# Shaping a minibinder against the phosphocarrier HPr

The target is an HPr-family phosphocarrier from Cardiobacteriaceae, possibly one domain of the full protein.

Target sequence: MQEKNLTLNNPSGLHARPAKDFVQLAKGFEANVTIVKDGNEYNGKSLMKLLQAGLSKGDQLVLKTDGADEADALEKLADYITNLAE

The site takes in helical residues from target Ala16 to Lys27 and from Leu47 to Gln52, along with neighbouring loops and strand residues.

The binder is a helical miniprotein of 91 residues, which starts as: SEEEWEELEEILERRGERAGAIVFLDDREEGERFLKLAARLGFSLEEIARRVSDERVREEIYRELERAGRRNPGMTAEEAVEVILRVLRRH

Backbone model:
């Protein structure tokens, strides 16, 4: 299991469209993907759970990956979040 | 229910529409919530499958979810399902 602390700096956060793209990317990995916000865990492969999390600009989260490809998953998914422009 | 969720997946597979058509319903609990609300509005499983198989309908769903999420960053799963169902009702 690997994890990384991230802060959402983009204006819109992880709303419906970027959340959908994140979920599709996450589903390409075997590892379990979990986002932790304020002590609550959200399945990173579930669009509805991510929308429920309400990930907005300025939010701090922990991205967790656990599985055979956990390192690649963490890097790719963290890069996606970090590189969000909008 | 679990049986209804499995039936929907079978209908989509027979139509040649796979996981991409149901990305927003890929969790069983969320899918069952969606199906429960859809049944209250009179949708059959076949009707749901037909509509989500339409690329134009899926794109409208994603656009409306994005619009709703911008207005309400903490949008709940229930609110998201209601957005999806409003789009389906229009088609």
């Amino acid at each position: 299991m690997q994890e990384k602390n991230l802060t959402l700096n983009n204006p819109s956060g992880l709303h419906a469209r970027p959340a959908k793209d994140f979920v599709q990317l996450a589903k390409g990995f075997e590892a379990n993907v979990t986002i932790v916000k304020d002590g609550n865990e959200y399945n990173g492969k579930s669009l509805m759970k991510l929308l429920q999390a309400g990930l907005s600009k300025g939010d701090q989260l922990v991205l967790k990956t656990d599985g055979a490809d956990e390192a690649d998953a963490l890097e790719k998914l963290a890069d996606y979040i970090t590189n969000l422009a909008e | 229910s679990e049986e209804e969720w499995e039936e929907l997946e079978e209908i989509l597979e027979r139509r040649g529409e796979r996981a991409g058509a149901i990305v927003f319903l890929d969790d069983r609990e969320e899918g069952e919530r969606f199906l429960k609300l859809a049944a209250r509005l009179g949708f059959s499983l076949e009707e749901i499958a037909r509509r989500v198989s339409d690329e134009r309908v899926r794109e409208e769903i994603y656009r409306e979810l994005e619009r709703a999420g911008r207005r309400n960053p903490g949008m709940t799963a229930e609110e998201a399902v209601e957005v999806i169902l409003r789009v389906l009702r229009r088609h």

Every structure and outcome here is a computed prediction, and no binding has been measured. Each step mutates the best design so far, called the template. The first template is the starting design, which has no reliable placement on the target.

## The binder's second helix and the loop beyond

Step 1. Do Phe24Leu and Asp26Ala give the target a stronger partner than the template?

Result: No, an equivalent one is predicted. The second helix loses an aromatic ring and the following loop loses a charge, but the binder still has no dependable placement from which to read contacts. The template stays.

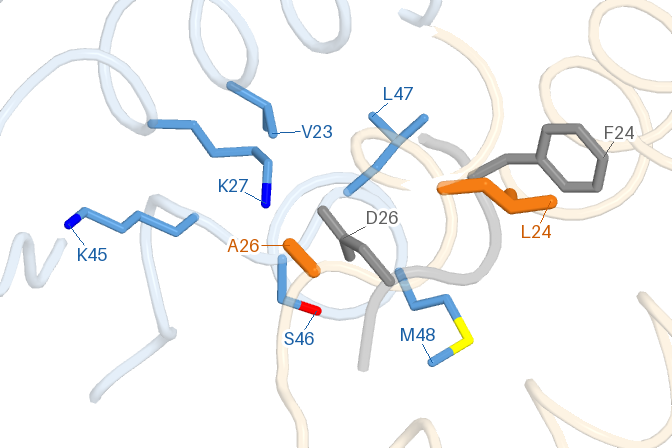
Phe24Leu and Asp26Ala, with old side chains in gray, new ones in orange, and target residues including Lys27, Ser46 and Met48 in blue. Only one of the repeated predictions is pictured each time, with dashes for its possible hydrogen bonds; only those that persist from model to model count as bonds in the text.

Step 2. What does Val23Leu do to how well the binder recognises the target?

Result: Predicted recognition looks essentially the same. One more carbon on this second-helix side chain is not enough to settle the binder, and the mutation is set aside.

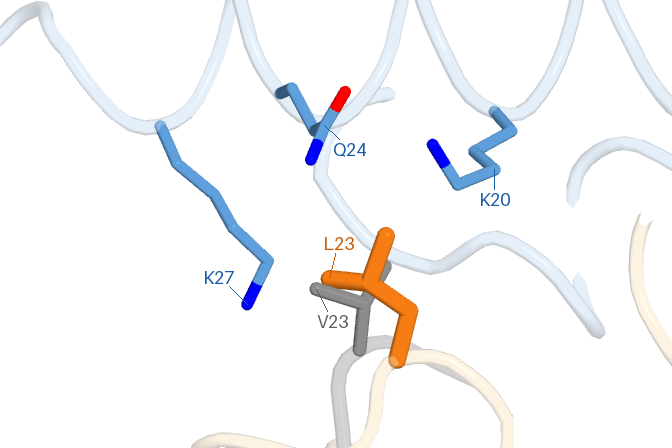
Val23Leu with target Lys20, Gln24 and Lys27.

Step 3. Would we regret ordering Asp26Pro, Arg70Glu and His91Tyr?

Result: Probably; predicted binding gets worse. Proline restricts the loop, the fifth helix has a charge reversed, and the last residue gains a larger ring. Neither design docks convincingly, so contacts cannot explain the decline.

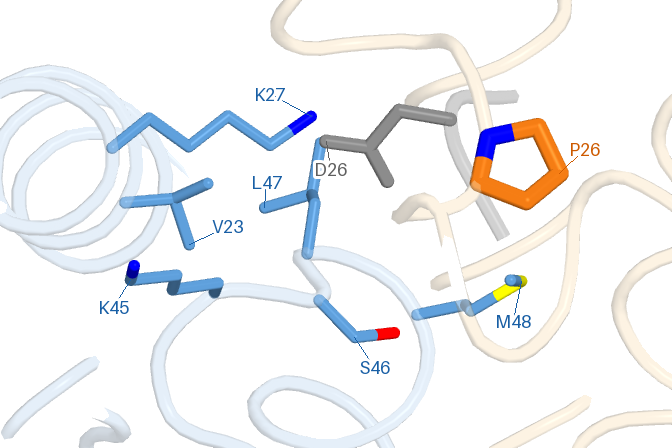
Asp26Pro with target Lys27, Lys45, Ser46 and their neighbours.

Step 4. Does Phe24Tyr compromise binding?

Result: Yes, predicted binding is compromised. The added hydroxyl would be costly to bury without a partner, but with the second helix's position on the target uncertain, that is only a guess.

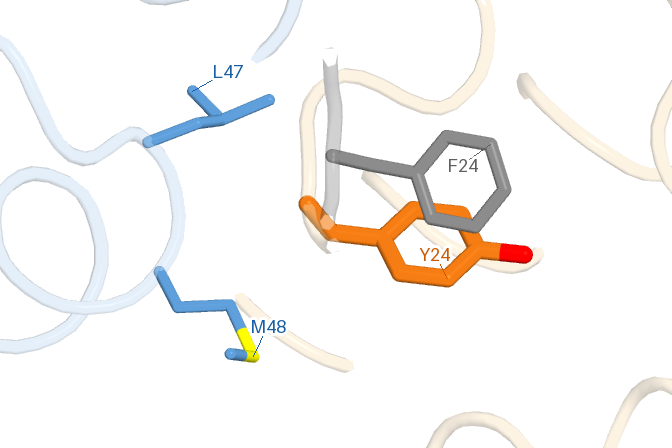
Phe24Tyr with target Leu47 and Met48.

Step 5. Do Val23Leu, Leu25Phe and Asp26Ala make a stronger partner for the target?

Result: Yes, a stronger partner is predicted, and it now sits in a well-defined position. Binder Leu23 lies against target Lys20, Gln24, Lys27 and Leu47, with a backbone-to-backbone hydrogen bond to that leucine. In the binder's loop, Phe25 meets target Met48, Ala26 rests on target Lys45 and Ser46, and both backbones hydrogen-bond to target Lys27.

Only Leu25Phe is new to us, but it may need its companions. All three enter the template.

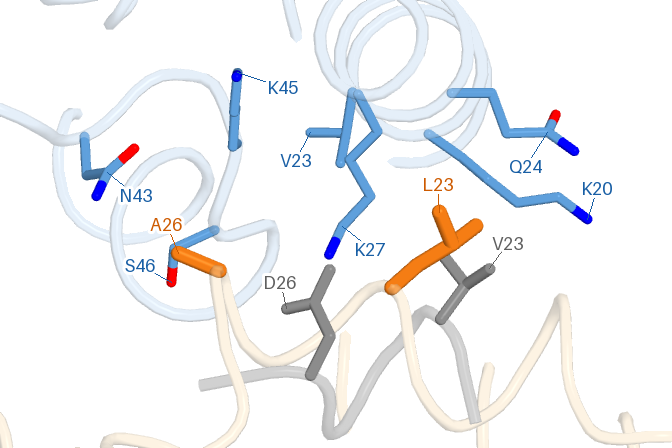
Val23Leu and Asp26Ala with target Lys20, Gln24, Lys27, Lys45 and Ser46.

## Around target Ser46, Lys49 and His15

Step 6. How do Glu30Tyr, Gly69Glu and Val81Ile affect recognition?

Result: Predicted recognition suffers badly, and the binder loses its defined position. In the template, Glu30 on the third helix hydrogen-bonds to target Ser46 and forms a salt bridge with target Lys49. Binder Gly69 grazes target Gln52, and binder Val81 touches target Met48. Tyrosine cannot keep the salt bridge, though added bulk at the other positions may also hurt.

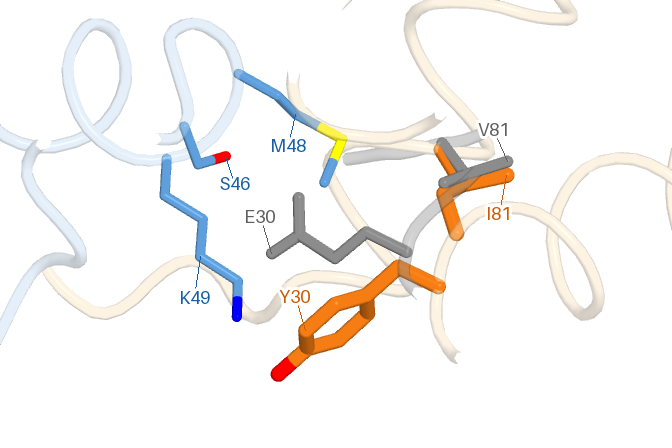
Glu30Tyr and Val81Ile laid onto the template's pose, with target Ser46, Met48 and Lys49.

Step 7. Are Glu30Gln, Glu66Ser and Ile84Leu an order we would regret?

Result: Probably; predicted binding gets far worse, with no reliable docking. Glutamine keeps the shape of binder Glu30 without its charge. Serine shortens binder Glu66, which reaches from the fifth helix to target His15, Leu51 and the Ala16 backbone, while leucine reshapes binder Ile84 beside target Met48. Position 30 is again a suspect, but not the only one.

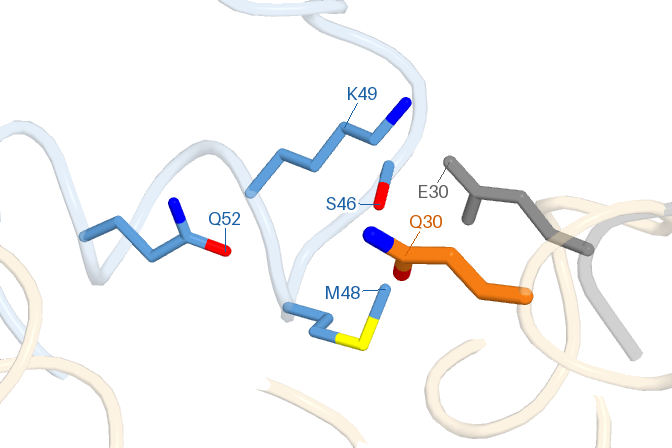
Glu30Gln laid onto the template's pose, with target Ser46, Met48, Lys49 and Gln52.

Step 8. Do Phe24Leu and Glu66Arg compromise binding?

Result: They don't; they are predicted to strengthen it. Binder Arg66 keeps the contact with target His15 and trades target Ala16 and Leu51 for a loop, touching its Gly54 and hydrogen-bonding to its Ser56 and Leu55 backbone. A long hydrogen-bond donor plausibly suits the oxygens there. Binder Leu24 gains packing against target Met48 but loses a backbone bond to target Leu47.

Elsewhere, binder Glu59 and Tyr62 engage target Lys20, while some contacts with target Lys27 drop away. The credit cannot be divided, and both mutations are kept.

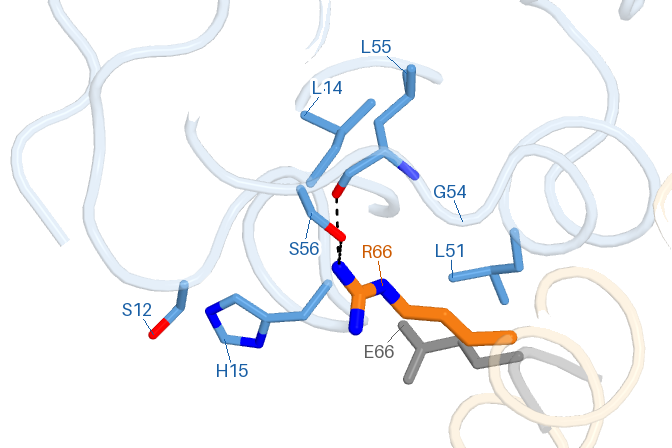
Glu66Arg with target His15, Gly54, Leu55, Ser56 and their neighbours.

Step 9. Does the target gain a stronger partner from Leu24Ala, Glu59Asp and Pro73Val?

Result: No, a far weaker one is predicted, with no settled position. Alanine removes most of the side chain lying on target Met48, aspartate shortens the acid paired with target Lys20, and valine replaces a loop proline that skims target Asn40. Lost packing is a reasonable explanation, though any of the three could contribute.

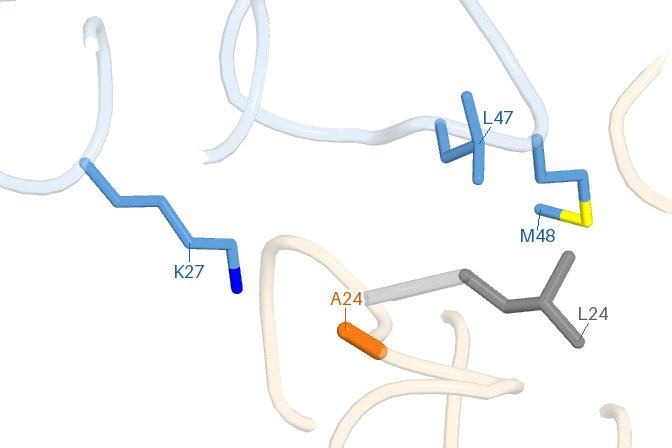
Leu24Ala laid onto the template's pose, with target Lys27, Leu47 and Met48.

Step 10. What is the effect of Glu30Pro on recognition?

Result: Modelled recognition suffers severely, and the docking becomes uncertain. Proline cannot reproduce the glutamate's hydrogen bond to target Ser46 or its salt bridge with target Lys49. It may also distort the third helix, so this isolates the position without isolating the charge.

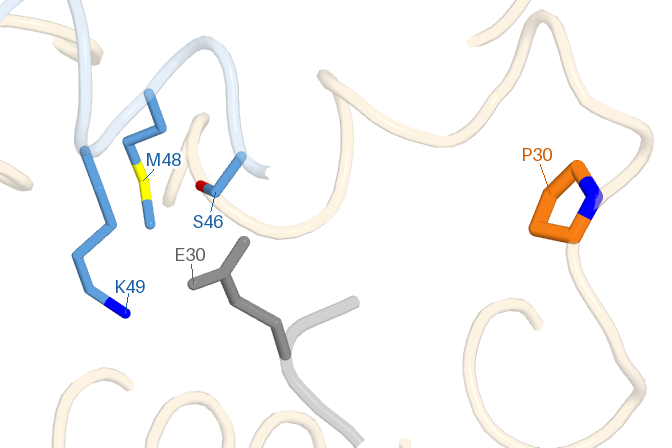
Glu30Pro laid onto the template's pose, with target Ser46, Met48 and Lys49.

## Facing target Lys20 and Met48

Step 11. Is Gly20Asp something we would regret ordering?

Result: No, it improves predicted binding and joins the template. The glycine, in the second helix, makes no lasting contact, whereas aspartate forms a salt bridge with target Lys20. Binder Glu59 gives up its own bridge to that lysine, and binder Val81 regains a contact with target Met48. Perhaps the lysine is better served by an acid in this location.

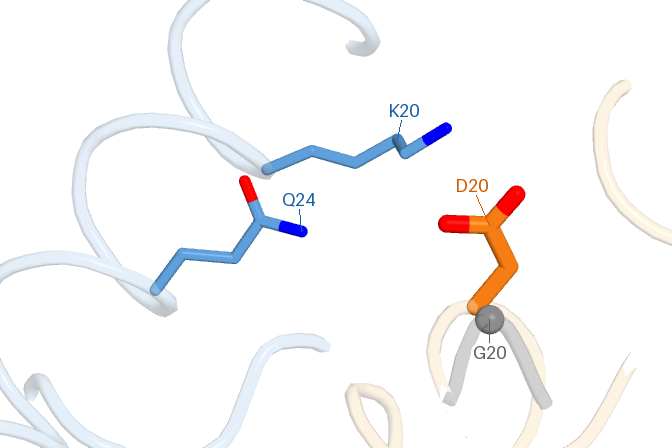
Gly20Asp with target Lys20 and Gln24.

Step 12. Is binding compromised by Glu59Lys, Leu65Lys and Ala80Ser?

Result: Yes, heavily, according to the prediction. Binder Leu65 lies on target Met48 and Leu51; lysine keeps the first, loses the second and hydrogen-bonds to target Gln52. Binder Ser80 also bonds to that glutamine but abandons the methionine, and binder Lys59 finds no steady partner.

The second helix loses backbone bonds to target Ser46 and Leu47 as well. New polar contacts appear to be poor compensation for disturbing a hydrophobic patch.

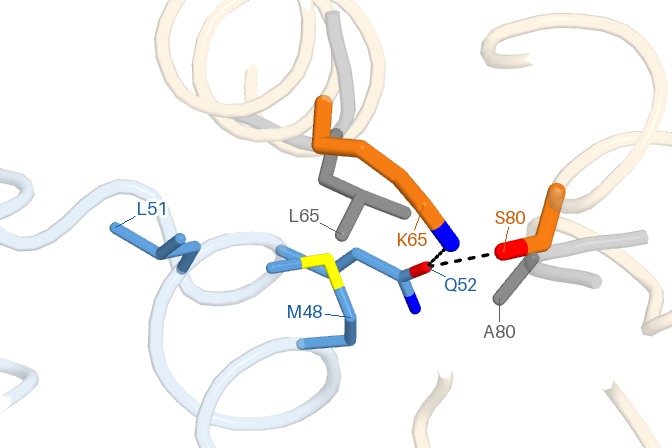
Leu65Lys and Ala80Ser with target Met48, Leu51 and Gln52.

Step 13. Does Ile22Leu give the target a stronger partner?

Result: Yes, a stronger one is predicted, and it becomes the template. Both side chains merely brush target Lys27, so the contacts do not explain the gain. Leucine favors helices more than isoleucine does and might steady the second helix.

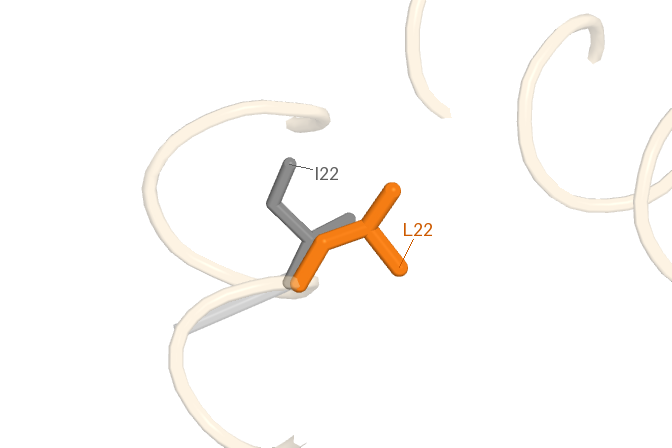
Ile22Leu, with no target residue near enough to be drawn.

Step 14. How does recognition respond to Leu24Val?

Result: Predicted recognition suffers greatly. Valine keeps the packing and backbone bond with target Met48 but loses the backbone bond to target Ser46. Binder Leu23 also loses its bond to target Leu47, and binder Ala26 leaves target Lys45. A shorter side chain that branches beside the backbone seems to pull this whole segment out of alignment.

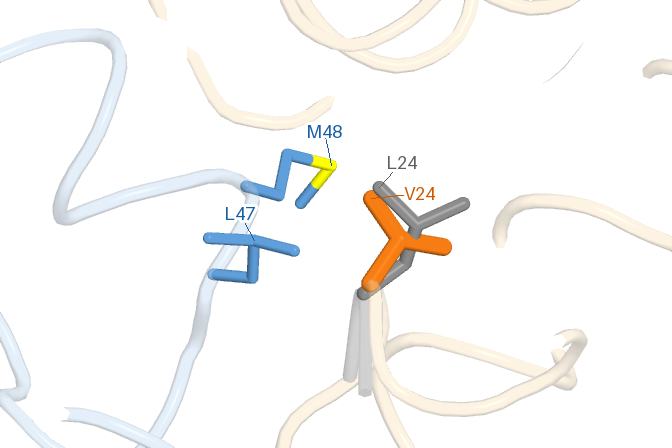
Leu24Val with target Leu47 and Met48.

## Target Lys49 and the surrounding helical face

Step 15. Would we regret an order for Ile11Leu, Leu45Val and Ala77Asp?

Result: No, predicted binding improves, and all three are carried forward. On the sixth helix, binder Ala77 hardly reaches target Lys49, while aspartate forms a salt bridge with it. Binder Val81 slips off target Met48. Binder positions 11 and 45, in the first and fourth helices, have no steady target contact before or after, but could act through the fold.

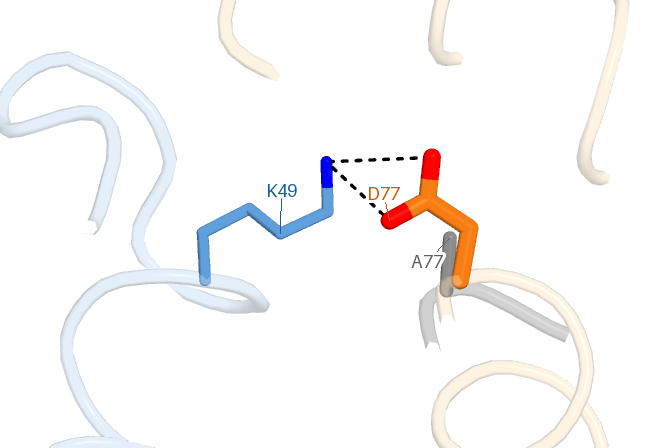
Ala77Asp with target Lys49.

Step 16. Do Leu24Gln, Phe25Gln and Ala26Asp compromise binding?

Result: Yes, predicted binding is severely compromised, and the binder shifts. Its Gln24 only touches target Ser46, without the leucine's backbone bonds or contact with target Met48. Binder positions 25 and 26, whose backbones both bond to target Lys27 in the current template, disengage. Nonpolar side chains probably help hold this backbone where it can bond.

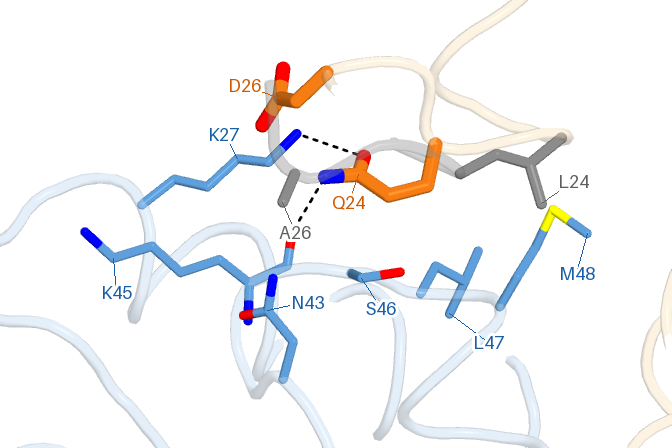
Leu24Gln and Ala26Asp with target Lys27, Lys45, Ser46, Leu47 and Met48.

Step 17. Does Asp77Leu make a stronger partner than the template?

Result: No, an equivalent one is predicted, so the aspartate stays. Leucine exchanges the salt bridge with target Lys49 for packing against target Met48. Either the two contacts are of similar value, or this position contributes little to the gain in step 15.

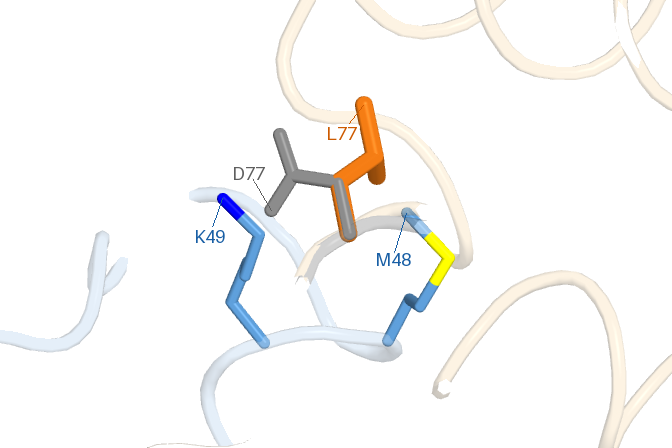
Asp77Leu with target Met48 and Lys49.

Step 18. What happens to recognition with Glu30Phe?

Result: Computed recognition suffers sharply. The ring still touches target Met48, but the polar bonds to target Ser46 and Lys49 disappear. Binder Leu23 and Leu24 also lose their backbone bonds to target Ser46, Leu47 and Met48. This suggests that the glutamate anchors the nearby segment, which fits every replacement tried here.

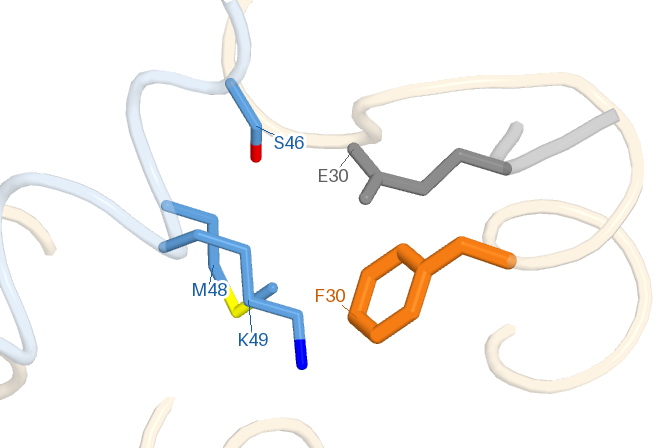
Glu30Phe with target Ser46, Met48 and Lys49.

Step 19. Would we regret ordering Leu23Val, Glu59Asp and Arg66Gln?

Result: Probably; predicted binding gets worse. The binder's new valine keeps its backbone bond but trades packing against target Gln24 and Leu47 for target Val23. Binder Gln66 touches target Leu51, giving up the arginine's hydrogen bonds to target Ser56 and the backbones of target Ser12, Leu14 and Leu55. New salt bridges from binder Asp59 and Glu55 to target Arg17 apparently fail to make up the difference.

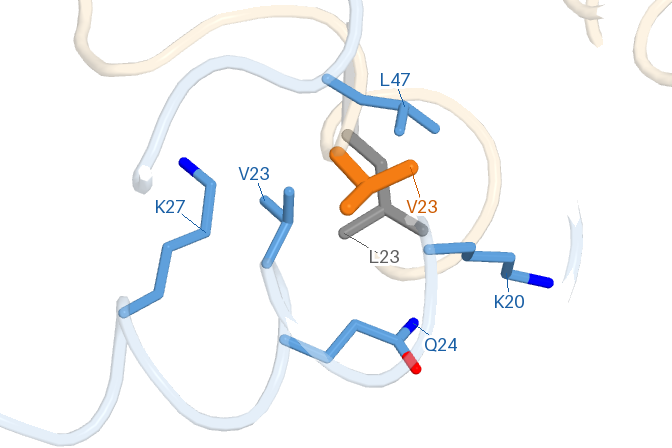
Leu23Val with target Lys20, Val23, Gln24, Lys27 and Leu47.

## The whole interface

The best design is the template from step 15, predicted to bind far better than the start and with a well-defined interface. It carries Ile11Leu, Gly20Asp, Ile22Leu, Val23Leu, Phe24Leu, Leu25Phe, Asp26Ala, Leu45Val, Glu66Arg and Ala77Asp.

Final sequence: SEEEWEELEELLERRGERADALLLFADREEGERFLKLAARLGFSVEEIARRVSDERVREEIYRELRRAGRRNPGMTDEEAVEVILRVLRRH

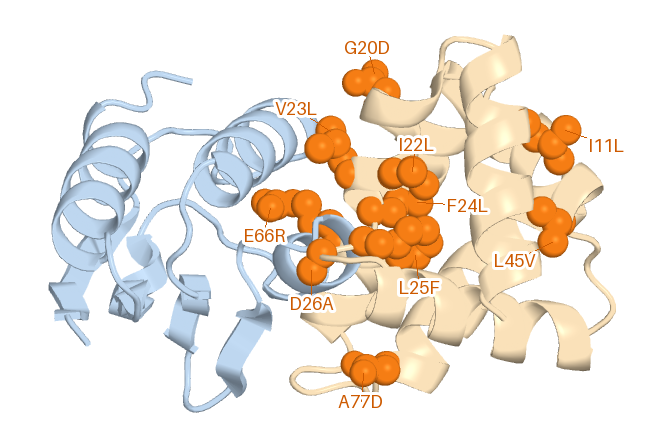
The final complex, with the target in pale blue, the binder in pale orange, and side chains that differ from the start as orange spheres.

What does this target want from a binder? The predictions favor a nonpolar segment at binder positions 23 to 26, here leucine, leucine, phenylalanine and alanine, whose backbone hydrogen-bonds to target Lys27, Ser46, Leu47 and Met48. Binder Tyr62, Leu65, Ala80 and Ile84 complete a hydrophobic cover over target Leu47, Met48 and Leu51.

Around that patch, they favor glutamate at binder position 30 for target Ser46 and Lys49. Arginine at 66 suits the loops around target His15 and Ser56, though it is never tested alone. Binder Asp20 and Leu22 each help as single mutations, although neither is among the final design's main contacts, and binder position 77 accepts aspartate or leucine.

The predictions argue most clearly against replacing binder Glu30 or putting valine at binder position 24. On the less direct evidence of combined mutations, they also disfavor alanine at 24 and polar side chains at binder positions 24 to 26, 65 and 80, even where these add a hydrogen bond.